# Reading an antibody interface on a helix-turn-helix protein

The surface covered by this antibody Fv was mostly helical, with charged and polar side chains set among hydrophobic ones. It belonged to an HTH domain-containing protein from Chitinophaga.

Target sequence: MTIDILYRLEHIDNLIRIKGTGTPDQLAHRLGMSRRSLFDYLNLMKEYGAPIKYCSHRQSYYYETEGRFMAMCTFKEEGEEINI

Starting design: VH: QVQLVESGGGVVRPGRSLRLSCAASGFTFSDDTMNWVRQAPGKGLEWVAYISNGGSVKYYRDSVKGRFTISRDDSKNTLYLQMNSLRTEDTAVYYCAREFAEETPSGNIISLIDVWGLGTTVTVSS VL: DIVMTQSPLSLSVTPGEPASISCRSSQSLLLSGGTNSLDWYLQKPGHSPQLLIYLGSNRFSGVPDRFSGSGSGTEYTLKISRVEAEDVGVYYCMQDKSNPPTFGQGTKLEIK

A model of the two together, with the target as the first chain:
């Protein structure tokens, strides 16, 4: 379901921002997905500029540069600015 | 060289137990997810279970859940499969297999099952 | 569970000729980022399986370039451009998109 993708991206982003993802297998398990599916979400976020790194000592993914991943679907009229 | 060697197979009657071991060498065992895959005589491959690095996540195929327990001892570089309440349909060669993740040059994270053990034979017959 | 169906289940090939093995899945193996979660293994007689192709089309280290993988979604193909004697064995496709991982039933390749 398409909306599940947006919720998953938001959930992954939240966990990365607070450095609370756990190991890759733990994160995949928490999200109810395979390890490969998790990596594909992470790779998608990286392709859109998210500076995701993994710290084995902390056992978490984190953003190398502070920020957040914004995944949304909106309609914009031509010439209108979006302020979010 | 990366090597996986299974042991602990044998011939048992239905309802009994066996414990399989898989000794790993040539790599950092504690970093990788480990799998058990089995192959019944004359049949195809069937995934059985995996255990994450560190042991915190375990997953089982439905037909063995509650009867089999996967575990690992990273200090001994050894993977285990405790098989209880064995059935004739559990008769197979059991392989352990390494699954690891790496970052490609493009920055993507991939995972794959690259190394398989030699297998150990379990026969459950009355 | 995702059901993996291979065809043919057996083939005999003259050395030097091409071979093609198909794998169909009951659900799309396309991941959200656009990669295909489909791997190919070869089990030579008397040996354990060995990885040939991962994520649809990537050759594993040491695999000859006569092996190629293609396909997307629910349909995948392994091709051997020129079959050699050492290619004899049983070929399996495997999906790892969703748990549990599942294999096709195998395709036995023989030399005639």

Every structure and outcome here was computed, not measured. Binder residues carry HC (heavy chain) or LC (light chain), and unprefixed residues are the target's. Numbering is sequential along each chain and follows no antibody scheme. Each candidate was built from, and ranked against, the best so far: the working design.

## 1. HC E99D and HC N108R

HC E99 only grazed R35, while HC N108 rested against N43. With both replacements, the target was predicted to find the antibody a far tighter partner.

HC D99 formed a salt bridge with R35, and HC R108 kept the N43 contact while pairing with D40 and E47. Better charge matching probably helped, though neither replacement was tested alone. Both entered the working design.

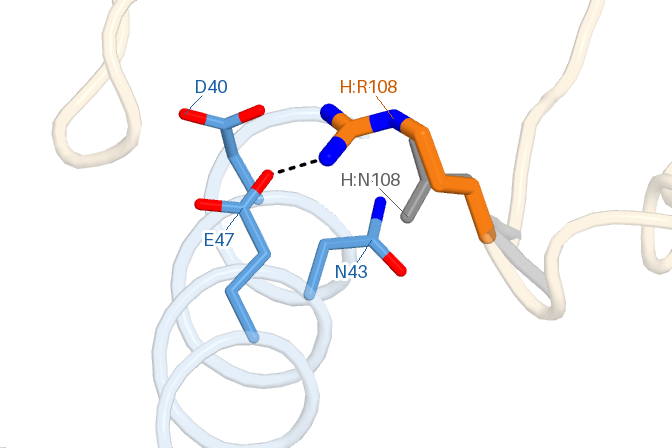
HC N108R, with the old side chain in gray, the new one in orange and target D40, N43 and E47 in blue. Throughout, dashed lines are the polar contacts of just the one model drawn; the text goes by what most predictions agree on, which may be fewer bonds.

## 2. HC L112Y and LC L31K

HC L112 brushed R36, and LC L31 lay against S37 and D40. Relative to the working design, the pair was predicted to be highly detrimental to binding.

HC Y112 remained peripheral. LC K31 gained a salt bridge to D40, but HC R108 lost its own, and LC S32 let go of D40 and Y41. The lysine may have displaced better partners.

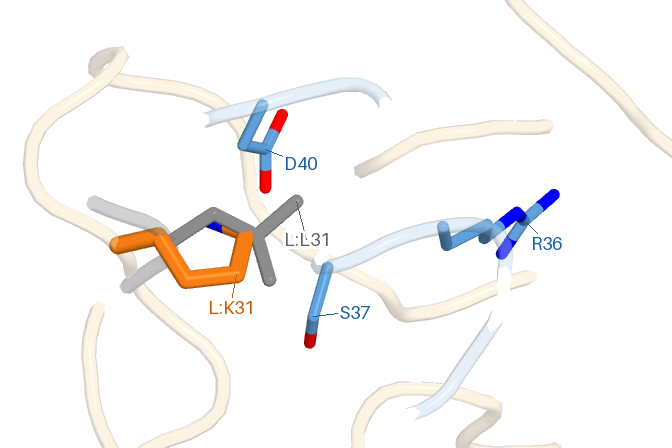
LC L31K beside target R36, S37 and D40.

## 3. HC R108S and LC L38V

HC R108 paired with D40 and E47 and leaned on N43, while LC L38 hardly reached R36. Our model estimated that these replacements greatly diminished binding.

HC S108 lost the salt bridges, and LC V38 stayed marginal. Losing a long, positive side chain was the likelier cause.

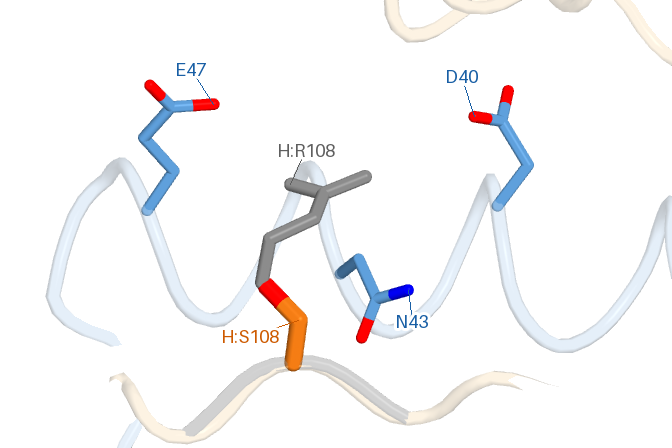
HC R108S with target D40, N43 and E47.

## 4. HC T33A

HC T33 hydrogen-bonded to D25 and R35. With alanine there, the target was expected to find a tighter partner.

HC A33 scarcely touched either residue, but HC Y50 now packed against D25 and hydrogen-bonded to it. The smaller side chain perhaps let the tyrosine settle in. This replacement was carried forward.

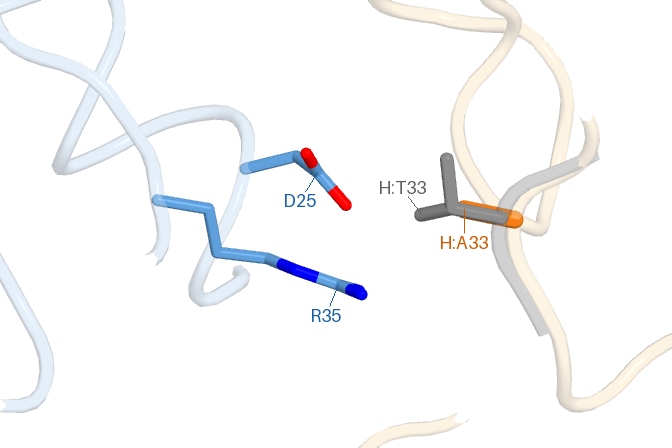
HC T33A near target D25 and R35.

## 5. HC S56N and HC R108Y

HC S56 hydrogen-bonded to Q26, and HC R108 contacted D40 and N43. The combination was computed to be detrimental to binding.

HC N56 only skimmed Q26, while HC Y108 kept the N43 packing without the D40 salt bridge. Either polar loss could have contributed.

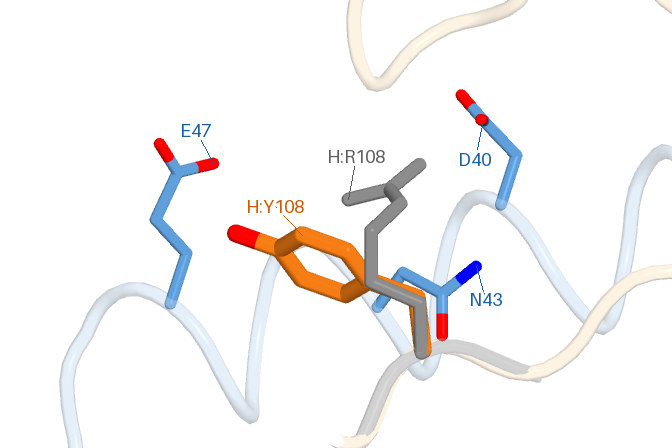
HC R108Y with target D40, N43 and E47.

## 6. HC G107Y and LC L31R

HC G107 made a backbone hydrogen bond with K46, and LC L31 sat against S37 and D40. Our model estimated that the pair sharply diminished binding.

The antibody could not be placed reliably, leaving no contacts to interpret. Tyrosine may have strained a glycine turn, or a positive charge at LC 31 may again have been disruptive.

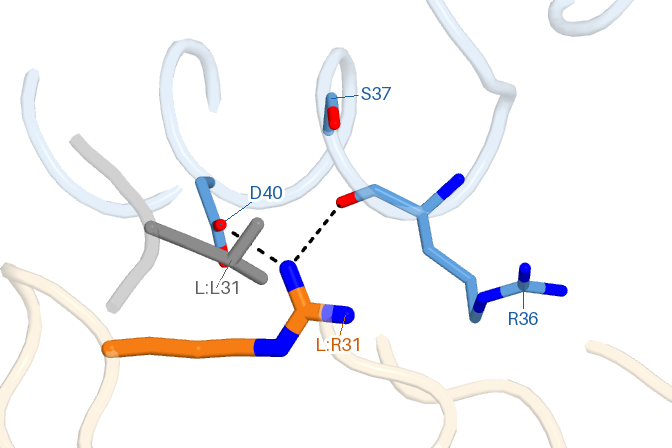
LC L31R beside target R36, S37 and D40.

## 7. HC E103Q and HC R108Q

HC E103 formed a salt bridge with K46, as HC R108 did with D40. With glutamine at both positions, the target faced a predicted far looser partner.

HC Q103 hydrogen-bonded to K46 and HC Q108 still met N43, but the salt bridges vanished. Neutral amides apparently could not stand in for the charges.

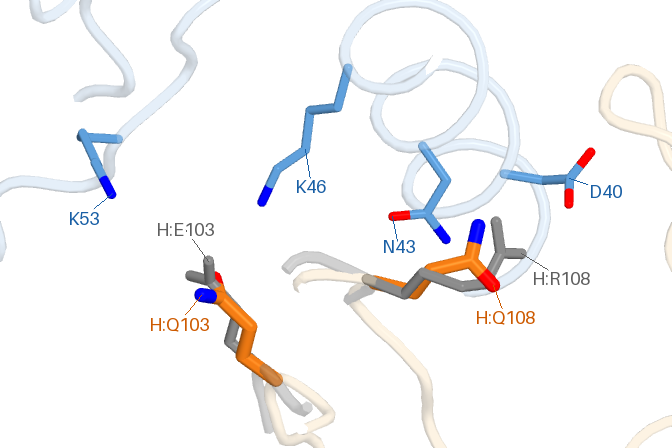
HC R108Q and HC E103Q among target D40, N43, K46 and K53.

## 8. LC G33Y

LC G33 held D40 through a backbone hydrogen bond. Tyrosine was predicted to be roughly neutral for binding and was not kept.

LC Y33 retained that bond, spread across D40, N43, L44 and E47, and hydrogen-bonded to E47. However, HC R108 lost its N43 packing, which may have offset the gains.

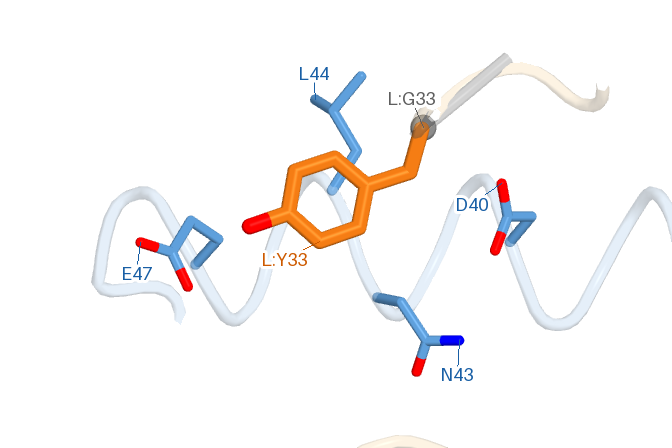
LC G33Y with target D40, N43, L44 and E47.

## 9. HC A101Y

HC A101 rested on F39. Our model estimated that tyrosine left binding about the same, so alanine stayed.

HC Y101 reached P24 and R35 as well as F39, and HC Y50 gained a hydrogen bond to R35. These added contacts did not explain the flat result.

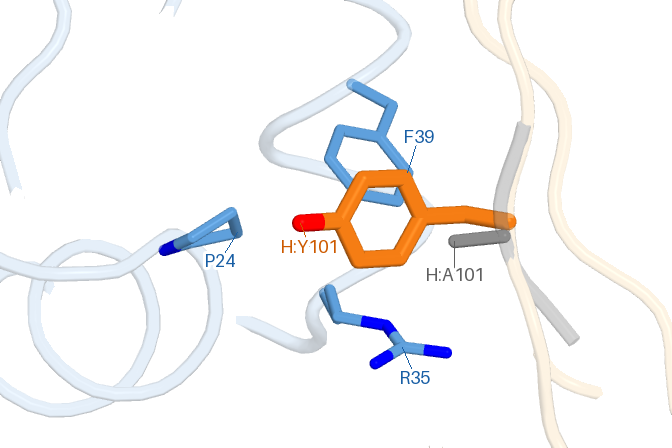
HC A101Y near target P24, R35 and F39.

## 10. LC D96R

LC D96 lay against R36. With arginine engineered in, the target was expected to find a much looser partner.

No dependable binding arrangement emerged. Reversing the charge beside R36 plausibly caused repulsion, and the extra length may have added crowding.

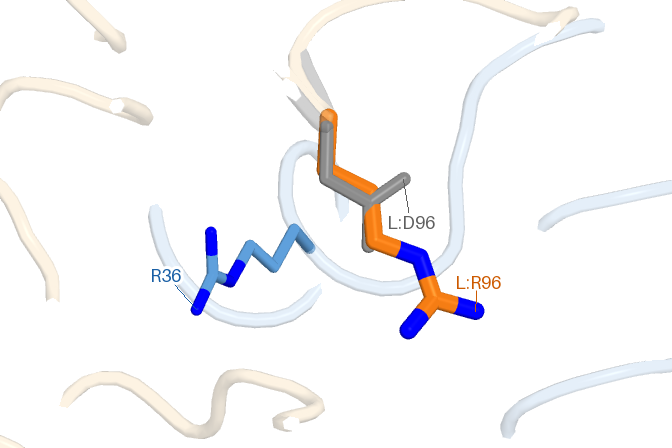
LC D96R, laid onto the earlier design's pose, beside target R36.

## 11. HC V57Y and LC N99D

HC V57 nestled against D25, Q26 and H29, while LC N99 grazed S34. Together the replacements were predicted to be detrimental to binding.

HC Y57 no longer met Q26, and HC S56 lost its hydrogen bond there. LC D99 stayed peripheral, so a poorly fitting ring seemed the likelier cause, though the added charge could have mattered.

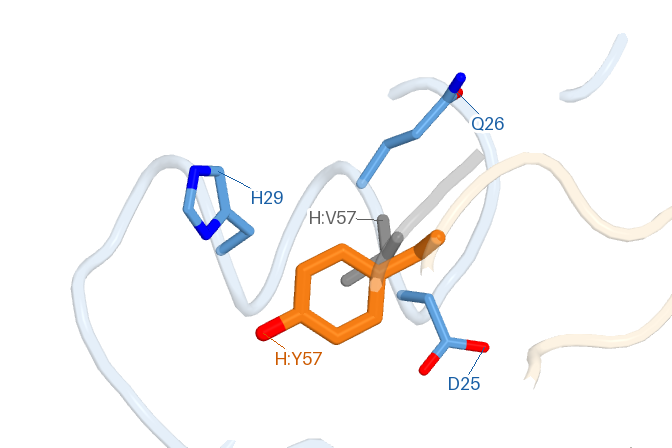
HC V57Y with target D25, Q26 and H29.

## 12. HC V57Y and HC R108T

HC V57 covered D25, Q26 and H29, and HC R108 engaged D40 and N43. Our model estimated that this pairing greatly diminished binding.

HC Y57 hydrogen-bonded to H29, but the Q26 contacts disappeared again. HC T108 lost the D40 salt bridge and hardly reached N43, probably compounding the cost.

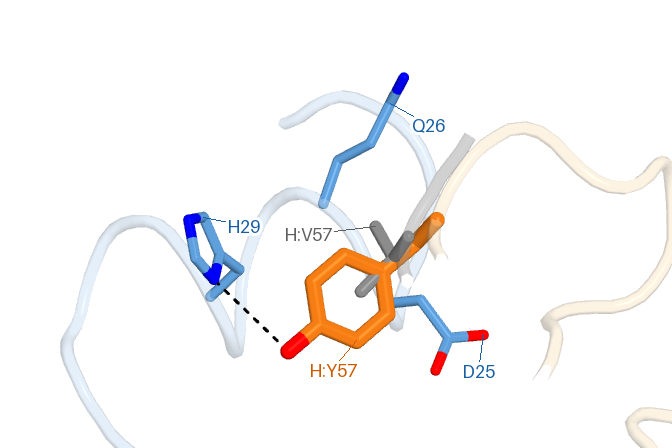
HC V57Y beside target D25, Q26 and H29.

## 13. LC D39W and LC K97N

LC D39 formed a salt bridge with R36, and LC K97 made backbone hydrogen bonds with S34 and S37. The target was predicted to find this candidate a far looser partner.

Its placement was too uncertain to read. Swapping the acidic partner of R36 for bulky tryptophan was a plausible cause, though it was not tested alone.

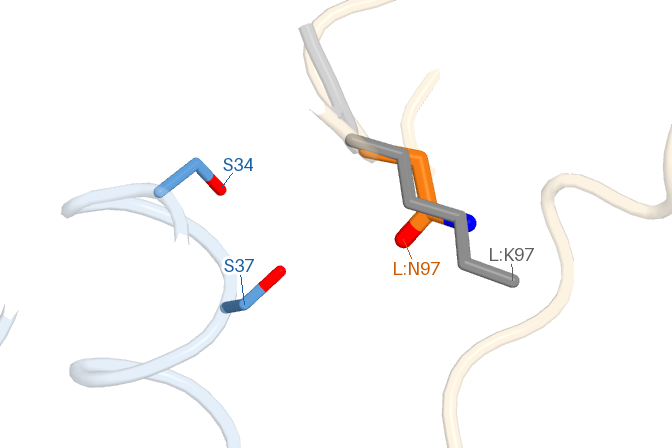
LC K97N, laid onto the earlier design's pose, with target S34 and S37.

## 14. LC S32V and LC G33A

Both original residues made backbone hydrogen bonds with D40, and LC S32 also touched Y41. Relative to the working design, the pair was computed to be beneficial for binding.

LC V32 packed against I5, D40, Y41 and L44, though without its backbone bond. LC A33 kept its own and reached L44. Small nonpolar side chains seemed to suit this largely hydrophobic patch, and both were carried forward.

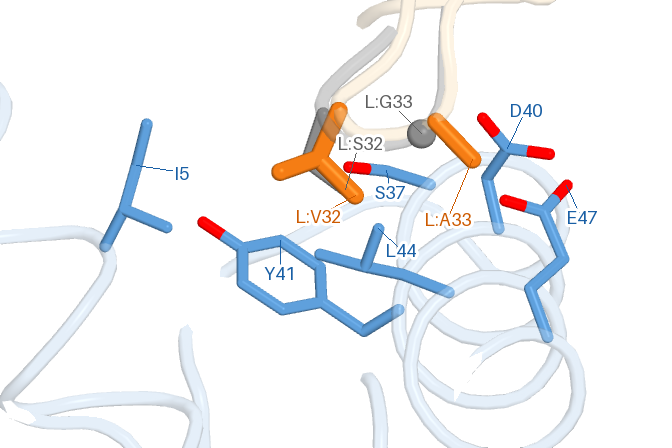
LC S32V and LC G33A among target I5, S37, D40, Y41, L44 and E47.

## 15. LC G34N

LC G34 made only glancing contact with D40. Our model estimated essentially no change in binding, and glycine stayed.

LC V32 regained a backbone bond to D40, but LC N34 remained at the fringe, probably too distant to matter.

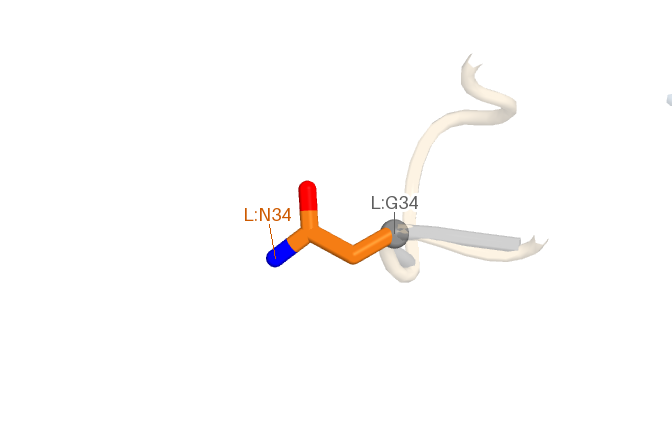
LC G34N, with no target residue close enough to draw.

## 16. HC I110V

HC I110 just brushed F39. Valine was predicted to be about neutral for binding and was not adopted.

HC V110 touched F39 just as lightly, suggesting that the missing methyl group had contributed little.

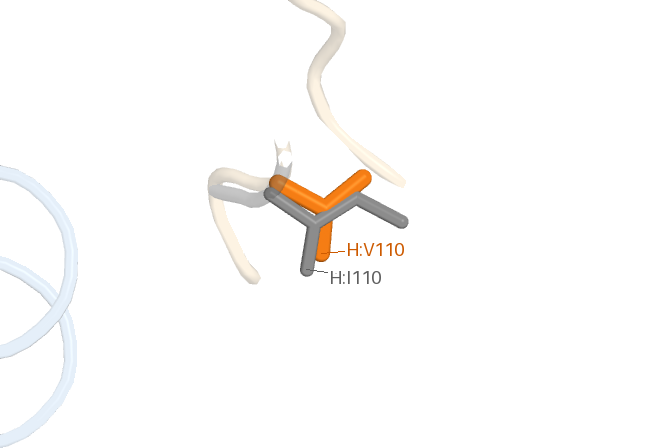
HC I110V, with no target residue near enough to show.

## What the predictions favored

Candidate 14 was the best overall, with predicted binding far better than the start. It carried HC T33A, HC E99D, HC N108R, LC S32V and LC G33A.

Final design: VH: QVQLVESGGGVVRPGRSLRLSCAASGFTFSDDAMNWVRQAPGKGLEWVAYISNGGSVKYYRDSVKGRFTISRDDSKNTLYLQMNSLRTEDTAVYYCARDFAEETPSGRIISLIDVWGLGTTVTVSS VL: DIVMTQSPLSLSVTPGEPASISCRSSQSLLLVAGTNSLDWYLQKPGHSPQLLIYLGSNRFSGVPDRFSGSGSGTEYTLKISRVEAEDVGVYYCMQDKSNPPTFGQGTKLEIK

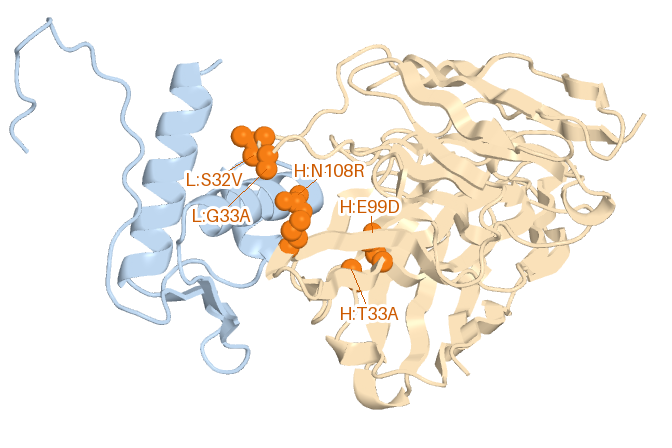
The whole final complex, with the target pale blue, the binder pale orange and side chains that differ from the start as orange spheres.

The predictions favored matched charges: acidic side chains at HC 99 for R35, HC 103 for K46 and LC 39 for R36, plus arginine at HC 108 for D40 and E47. Every candidate that removed that arginine fared worse, although each also carried another replacement.

Around those charges, they favored compact nonpolar residues: alanine at HC 33, valine at HC 57, and valine with alanine at LC 32 and LC 33 over the patch around L44. HC I109 covered F39 and L42, and LC L31 lay along R36, S37 and D40.

They disfavored a positive charge at LC 96 and, in paired replacements, lost salt bridges, a positive charge at LC 31, or large rings at HC 57, HC 107 and LC 39. Tyrosine at LC 33 or HC 101 touched more of the target without improving predicted binding, so the right charge and a close fit appeared to count for more than size.